# Edits to a nanobody against a Leptospira LexA-type protein

A mostly helical surface that mixes glutamates, arginines and aromatic rings poses a problem of balance: a binder must cover the nonpolar atoms while compensating the charged groups for any water it displaces. Here that surface belongs to a LexA repressor DNA-binding domain-containing protein from Leptospira, and the binder is a 123-residue nanobody. All structures and outcomes described are model predictions, and none comes from an experiment.

Target sequence: MQVQETKSRITKKFADPKLNGLTELQSSTIEYIDEFIRTQQLPPTIREIALYYGVTTKTISGRLLGIERKGFLKILPRISRGIILTESARLYLAESRDVV

Starting binder: QVQLVESGGGLVQAGGSLRLSCAASESISSLDRIGWFRQAPGPEREFVATISRKFGVIYYRNSVKGRFTISRDNAKNTVYLQMNNMKPEDTAVYYCAARKKPGGRSVSSMDYWGQGTQVTVSS

Backbone model:
């Protein structure tokens, strides 16, 4: 396929200041976590996320910390399956579904 | 790399039904997400429905919810869009699209696109 513009031109602008700032992998990760919770009735473990992406648990731990710092999830210390999506994440996911 | 071929388009009267099919060159169980998009004259391409590989979670554009149903048949390597109670505003070229690997900014982010099939709803 011939592309006349850069790939950055095909991304829908999440230039909305409230929601801009998640990387593509961070966005995908909160999408995965949301789908896991909705279907399995509990959050995934770090290992389950790592297996889904084919990466190490260290990589996922770092990614989750980055998402947490941006306000899209909380990691409850010492709690098995202690990932909680915030309201910001749910708004982000809902708005993303309406953008093409 | 991934080839997607749509079929089932055509002319239908308002209130009627059509079923679109999308055949994939790879197993649809190996694609992270697959779905349907449409483009009417003028406006940008818009999301219609998608389904995820791992959990089978389905998303619909609000204007088609309750009227359109996405489904898949892994044995036939095909994804369907059943379109009921069709309206003139559903007139568009319908595209099948897929994302092979996890990633992207939304459930509607896709890497591979079919050539499209025309759907026309007459009043």
């Amino acid at each position: 396929m011939q592309v006349q513009e850069t790939k950055s031109r095909i991304t829908k602008k999440f230039a909305d200041p409230k929601l801009n700032g998640l990387t593509e992998l961070q966005s995908s990760t909160i999408e995965y976590i949301d789908e896991f919770i909705r279907t399995q009735q509990l959050p995934p473990t770090i290992r389950e996320i790592a297996l889904y992406y084919g990466v190490t648990t260290k990589t996922i731990s770092g990614r989750l910390l980055g998402i947490e710092r941006k306000g899209f999830l909380k990691i409850l210390p010492r709690i098995s399956r202690g990932i909680i999506l915030t309201e910001s994440a749910r708004l982000y996911l809902a708005e993303s579904r309406d953008v093409v | 790399q991934v080839q997607l071929v749509e079929s089932g388009g055509g002319l239908v009267q308002a209130g009627g039904s059509l079923r679109l099919s999308c055949a994939a060159s790879e197993s649809i169980s190996s694609l992270d997400r697959i779905g349907w998009f449409r483009q009417a004259p003028g406006p940008e391409r818009e999301f219609v429905a998608t389904i995820s590989r791992k959990f089978g979670v389905i998303y619909y554009r609000n204007s088609v919810k309750g009227r359109f149903t996405i489904s898949r048949d892994n044995a036939k390597n095909t994804v369907y869009l059943q379109m009921n109670n069709m309206k003139p505003e559903d007139t568009a070229v319908y595209y099948c699209a897929a994302r092979k690997k996890p990633g992207g900014r939304s459930v509607s982010s896709m890497d591979y696109w079919g050539q499209g099939t025309q759907v026309t709803v007459s009043s």

Numbering is sequential along each chain and follows no antibody scheme. Each step edits the current lead, meaning the best binder up to that point.

Step 1. G104E places an acid in CDR3, where the glycine only grazes target E24, S27 and S28. If this edit were made, predicted binding would probably be compromised. The variant has no reliable pose, but repulsion from target E24 or loss of glycine's backbone freedom could be responsible.

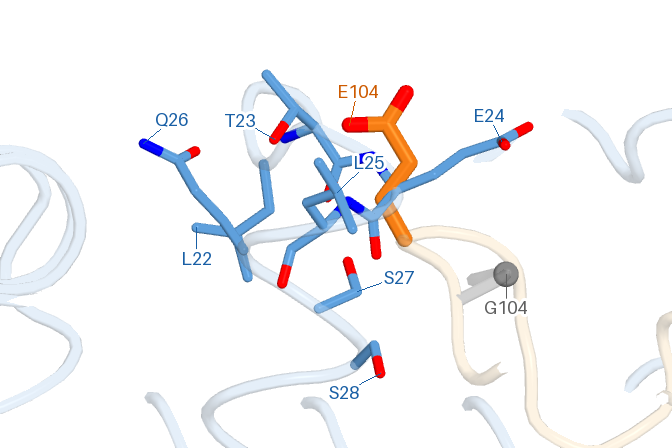
G104E overlaid on the earlier pose near target E24, S27 and S28, with the old residue gray, the new one orange and target residues blue. Only one of the repeated predictions is pictured each time, with dashes for its possible hydrogen bonds; only those that persist from model to model count as bonds in the text.

Step 2. R53M+F55Y+V57I+P102F alters CDR2 and CDR3. Binder R53 brushes target Y52, F55 lies against target Y32, E35, F36 and T39, V57 meets target E35, and P102 rests on target Y52 and Y53. Introducing these edits lowers the predicted affinity. The new contacts are uncertain. Larger side chains may crowd the aromatic patch, though no single edit can be blamed.

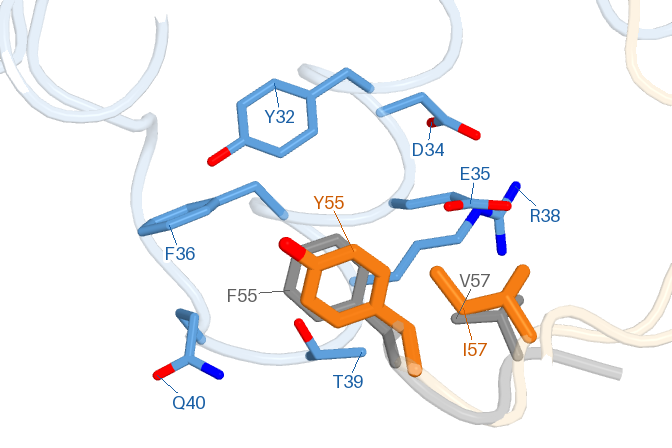
F55Y+V57I beside target Y32, E35, F36 and T39.

Step 3. G104D puts a shorter acid at the glycine bordering target E24, S27 and S28. With it, the binder is predicted to grip the target worse. No dependable pose emerges, but the similar result with both acids suggests that charge or backbone geometry matters more than side-chain length.

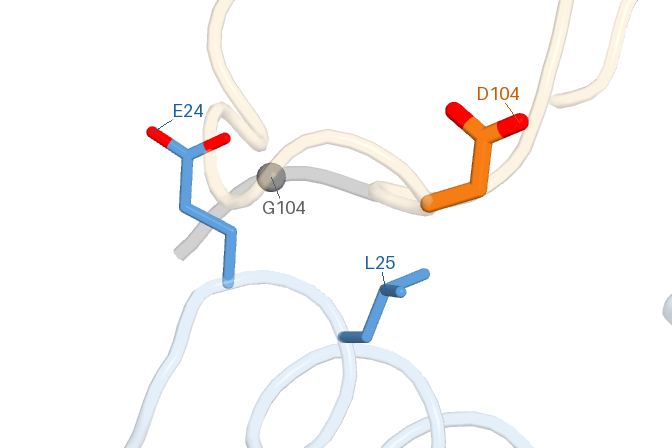
G104D overlaid on the earlier pose near target E24 and L25.

Step 4. S106G removes a CDR3 side chain where the binder leans on target S96. With this edit, the modelled binder appears to bind about as tightly. The serine may contribute little at this stage, although the variant's contacts cannot be assigned. The starting design remains the current lead.

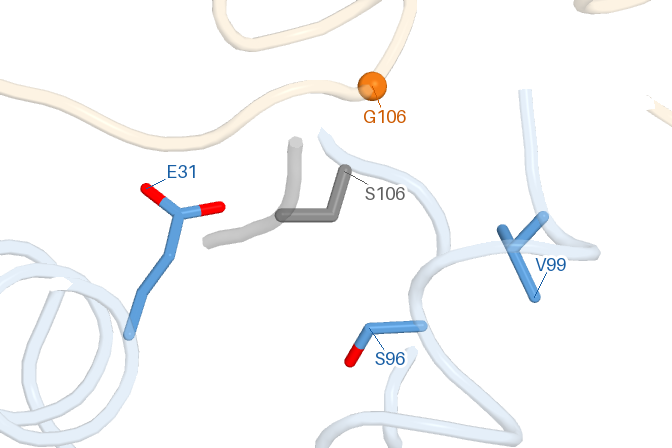
S106G overlaid on the earlier pose near target E31, S96 and V99.

Step 5. Y59E replaces a CDR2 tyrosine that hydrogen-bonds to target E35, R38 and R97 and lies against both arginines. If it were made, predicted binding would probably improve. Binder E59 forms salt bridges with target R38 and R97, so charge pairing is the likely reason. Elsewhere, binder R105 gains contact with target P17, and binder V107 loses its backbone hydrogen bond to target E31. This variant becomes the current lead.

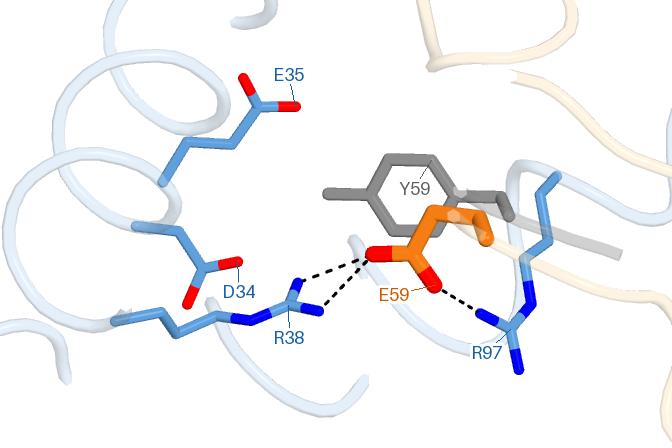
Y59E among target E35, R38 and R97.

Step 6. R33H+R53L+F55M+G104H replaces the CDR1 arginine paired with target E31 and E35, the phenylalanine on the aromatic patch, and two residues making only glancing contact. Introducing the set lowers the computed affinity. In a shifted pose, binder H33 merely skims target E35 and Y52, L53 has no lasting partner, M55 retains the phenylalanine's contacts except target T39, and H104 meets target S28 and E31. Binder R99 also loses its salt bridge to target E31, while binder E59 and R105 approach like charges. Poorer electrostatics plausibly explain the combined effect.

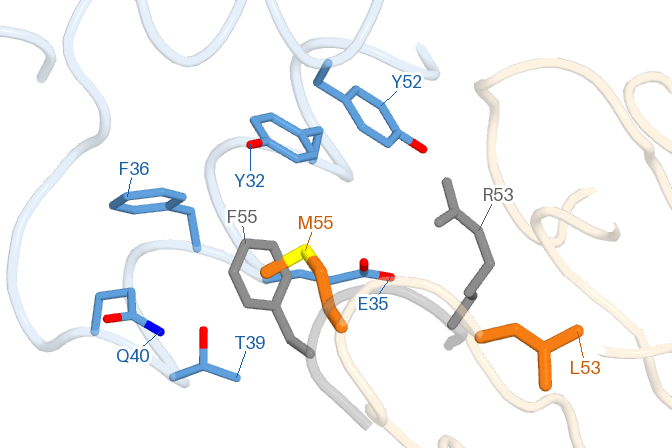
R53L+F55M near target Y32, E35, F36 and Y52.

Step 7. E59P substitutes proline for the glutamate bridging target R38 and R97. With it, the binder is predicted to grip far worse. No pose can be trusted, but proline cannot form those salt bridges and, lacking a backbone NH, may also distort the strand.

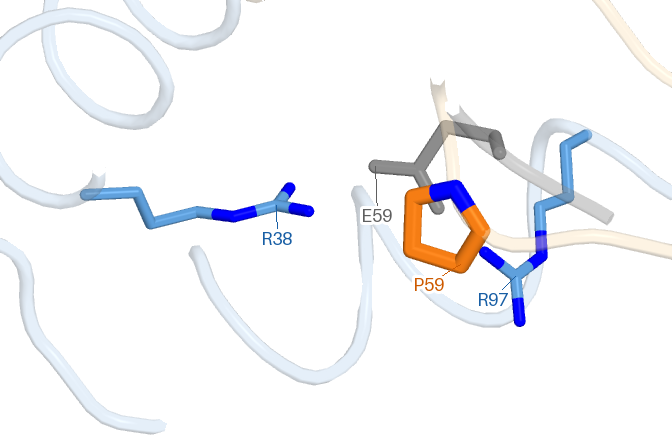
E59P overlaid on the earlier pose beside target R38 and R97.

Step 8. P102G removes the CDR3 ring that rests on target Y52 and Y53. With this edit, the modelled binder appears to bind much less tightly, and its placement is unresolved. Proline probably supplies both a compact surface for the tyrosines and a restraint on the loop, and glycine offers neither.

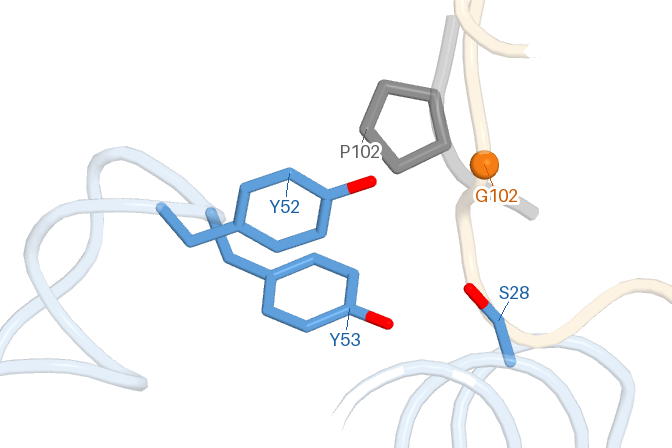
P102G overlaid on the earlier pose near target S28, Y52 and Y53.

Step 9. D32A+S52Y+R99N+R105I changes a set of polar contacts. Binder D32 and S52 hydrogen-bond to target Y52 and E35, respectively, and binder R99 pairs with target E31. Binder R105 touches target P17 and E24 and makes backbone-mediated hydrogen bonds with target L22 and Y92. If these edits were made, predicted binding would probably be severely compromised. Losing several polar partners at once is a plausible cause, but without a credible pose or separate variants their shares are unknown.

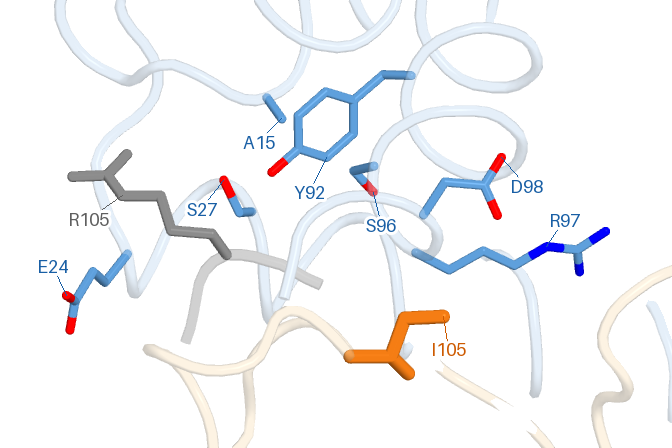
R105I overlaid on the earlier pose near target E24, Y92 and S96.

Step 10. R99W exchanges the CDR3 arginine paired with target E31 for a bulky, neutral indole. Introducing it sharply lowers the predicted affinity and leaves the pose uncertain. Tryptophan cannot keep the salt bridge, and its bulk may also disturb the base of the loop.

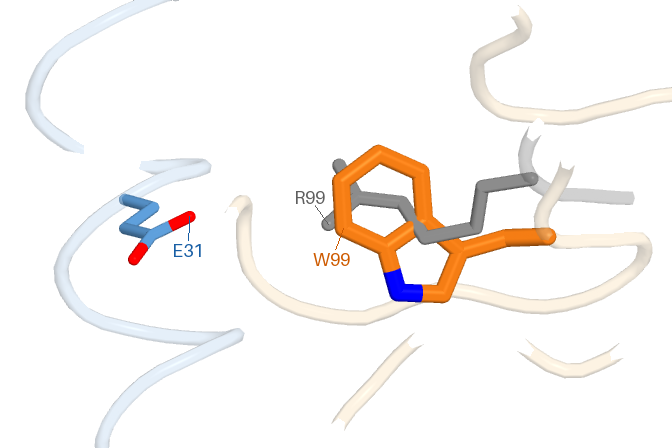
R99W beside target E31.

Step 11. V107N puts an amide where a CDR3 valine lies against target E31 and R97. With it, the binder is predicted to grip better. Binder N107 hydrogen-bonds to the backbone of target S96 and R97, probably satisfying exposed groups at the helix end as a valine side chain cannot. The pose shifts, bringing binder framework residue N62 onto target D98 and binder E59 close to the like-charged target E35. Binder S52, R99 and G103 lose their bonds to target E35, E31 and S28, respectively, so the R99 salt bridge seems dispensable in this arrangement. The current lead now carries Y59E+V107N.

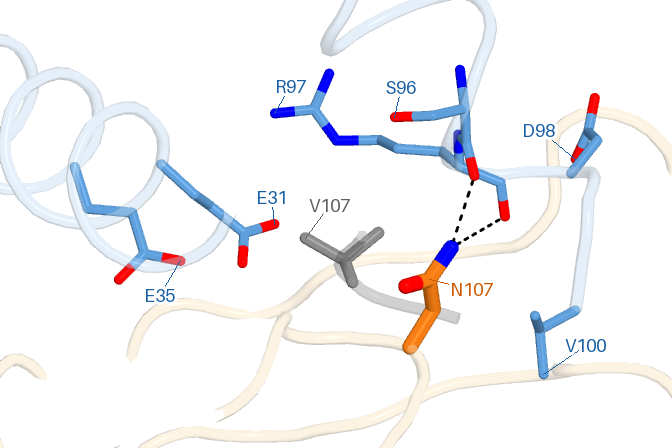
V107N near target E31, S96, R97 and D98.

Step 12. F55Y+P102I+G103T+G104H modifies the ring contacting target Y32, F36, T39 and Q40, the proline on target Y52 and Y53, and the adjoining glycines. Binder G103 makes only light contact, while the backbone of G104 hydrogen-bonds to target S28. With these edits, the modelled binder appears to bind far less tightly. Its contacts cannot be established, but this stretch of CDR3 may have no room for larger residues.

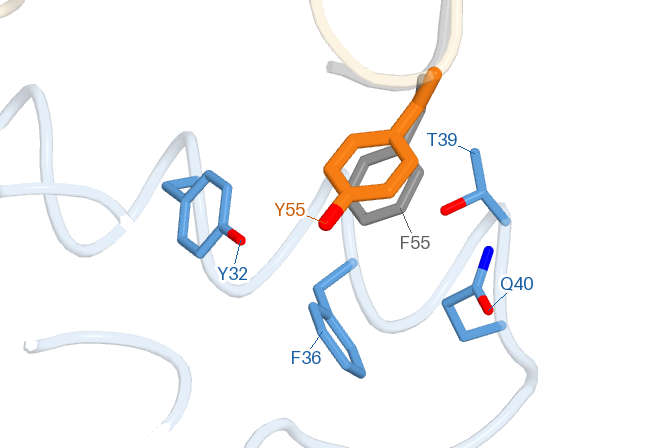
F55Y overlaid on the earlier pose near target Y32, F36, T39 and Q40.

Step 13. S52G+E59Y+S108H+M110P restores tyrosine where binder E59 bridges target R38 and R97 but sits near target E35. The other edited residues have no steady partners. If this set were made, predicted binding would probably improve. Binder Y59 hydrogen-bonds to target E35 and lies against it and R97, while binder H108 hydrogen-bonds to target E24 and the V99 backbone. Binder G52 and P110 make no lasting contact. Binder K54 gains packing against target Y32 and Y52, and the backbone of binder R105 takes over from S109 in bonding to target E24. Relief of repulsion in the shifted pose and the new histidine bonds may both help, though neither is isolated. The whole set enters the current lead.

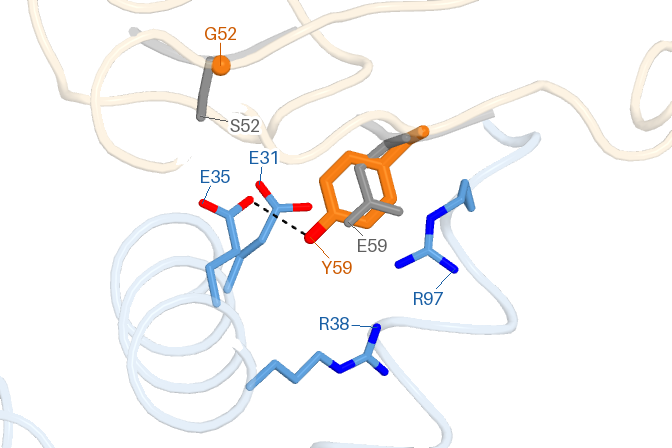
S52G+E59Y near target E31, E35, R38 and R97.

Step 14. R33F+F55L+R105L+N107M installs nonpolar side chains in all three CDRs. Binder R33 pairs with target E35, and binder F55 covers the patch around target Y32 and F36. Binder R105 now pairs with target E31 and hydrogen-bonds to target E24, S27, L93 and S96, while binder N107 bonds to the backbone of target S96, R97 and V99. Introducing these edits greatly lowers the expected affinity. No reliable pose results, but the new side chains cannot reproduce this polar network, which probably contributes to the loss.

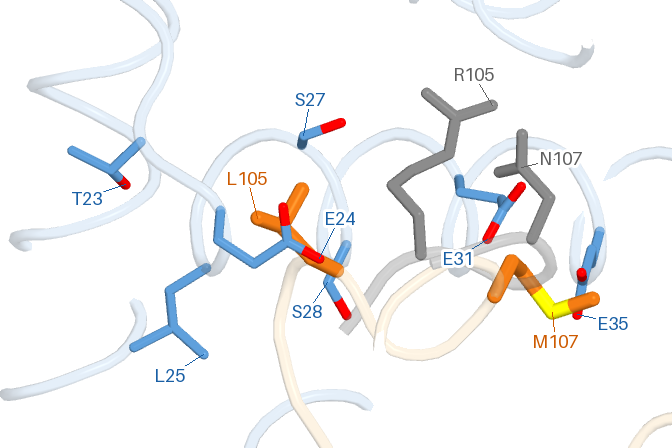
R105L+N107M overlaid on the earlier pose near target E24, S27, S28 and E31.

Step 15. Y59A+R105S+S106R+N107Q changes the tyrosine on target E35 and R97, the arginine and serine bonded to target E31, and the asparagine holding the target backbone. With them, the binder is predicted to grip far worse. Although the geometry is unresolved, the result suggests that polarity alone may not suffice in CDR3, where reach and position could matter. Removal of the tyrosine could equally be responsible.

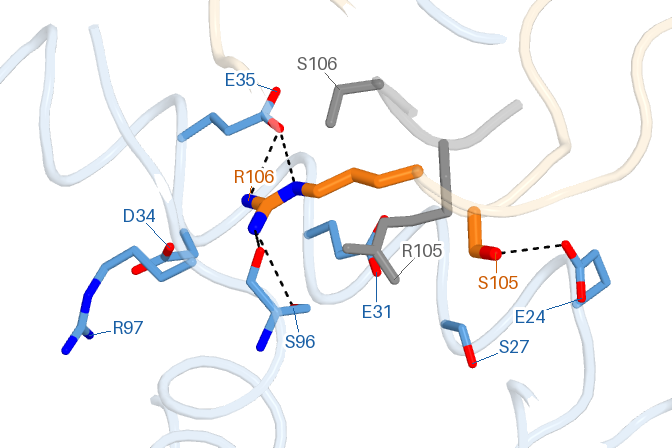
R105S+S106R near target E24, S27, E31, S96 and R97.

Step 16. R53P+F55V+P102H+N107L replaces an arginine with no steady contact, the ring on target Y32 and F36, the proline on target Y52 and Y53, and the amide bonded to target S96, R97 and V99. With these edits, the modelled binder appears to bind much less tightly. There is no dependable structure to explain this, though poorer aromatic packing and lost hydrogen bonds are reasonable candidates.

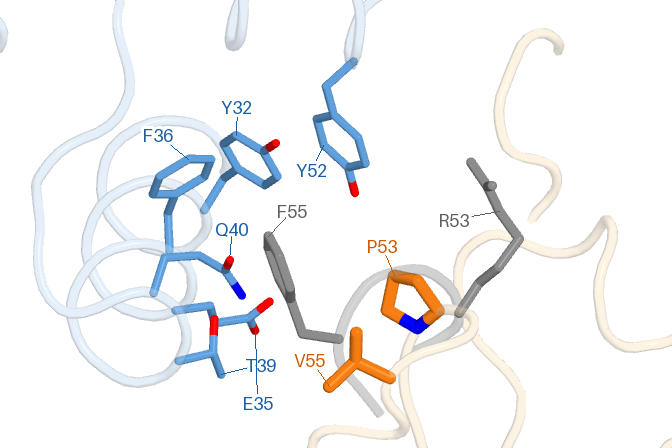
R53P+F55V overlaid on the earlier pose near target Y32, F36 and Y52.

The best design is the one from step 13, which differs from the start by S52G+V107N+S108H+M110P, position 59 having returned to tyrosine. It is predicted to bind far better than the starting nanobody, with moderate confidence in the modelled interface.

Final binder: QVQLVESGGGLVQAGGSLRLSCAASESISSLDRIGWFRQAPGPEREFVATIGRKFGVIYYRNSVKGRFTISRDNAKNTVYLQMNNMKPEDTAVYYCAARKKPGGRSNHSPDYWGQGTQVTVSS

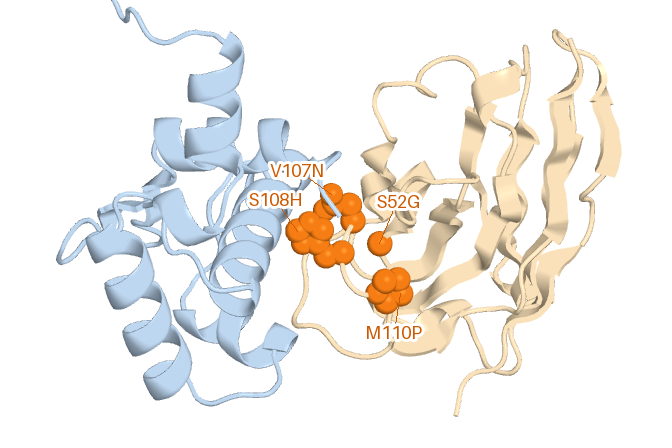
The final complex, with the target pale blue, the binder pale orange and the side chains that differ from the start shown as orange spheres.

For this target, the predictions favor compact packing on the aromatic residues and well-placed polar groups beside them. Binder F55 covers target Y32 and F36, and binder P102 rests on target Y52 and Y53, although only the proline is tested alone. The target's acids E35, E31 and E24 are met by binder R33, R105 and H108, respectively, an assignment that rests on modelled contacts and grouped edits. At binder position 107, an amide that bonds to the target backbone is preferred to valine. Position 59 suits a side chain that engages the charged cluster around target R97, with glutamate favored in the starting context and tyrosine present in the final one.

The predictions disfavor acids at binder position 104, proline at 59, glycine at 102 and tryptophan at 99, along with combinations that replace F55 or strip the polar side chains from R33, R105 and N107.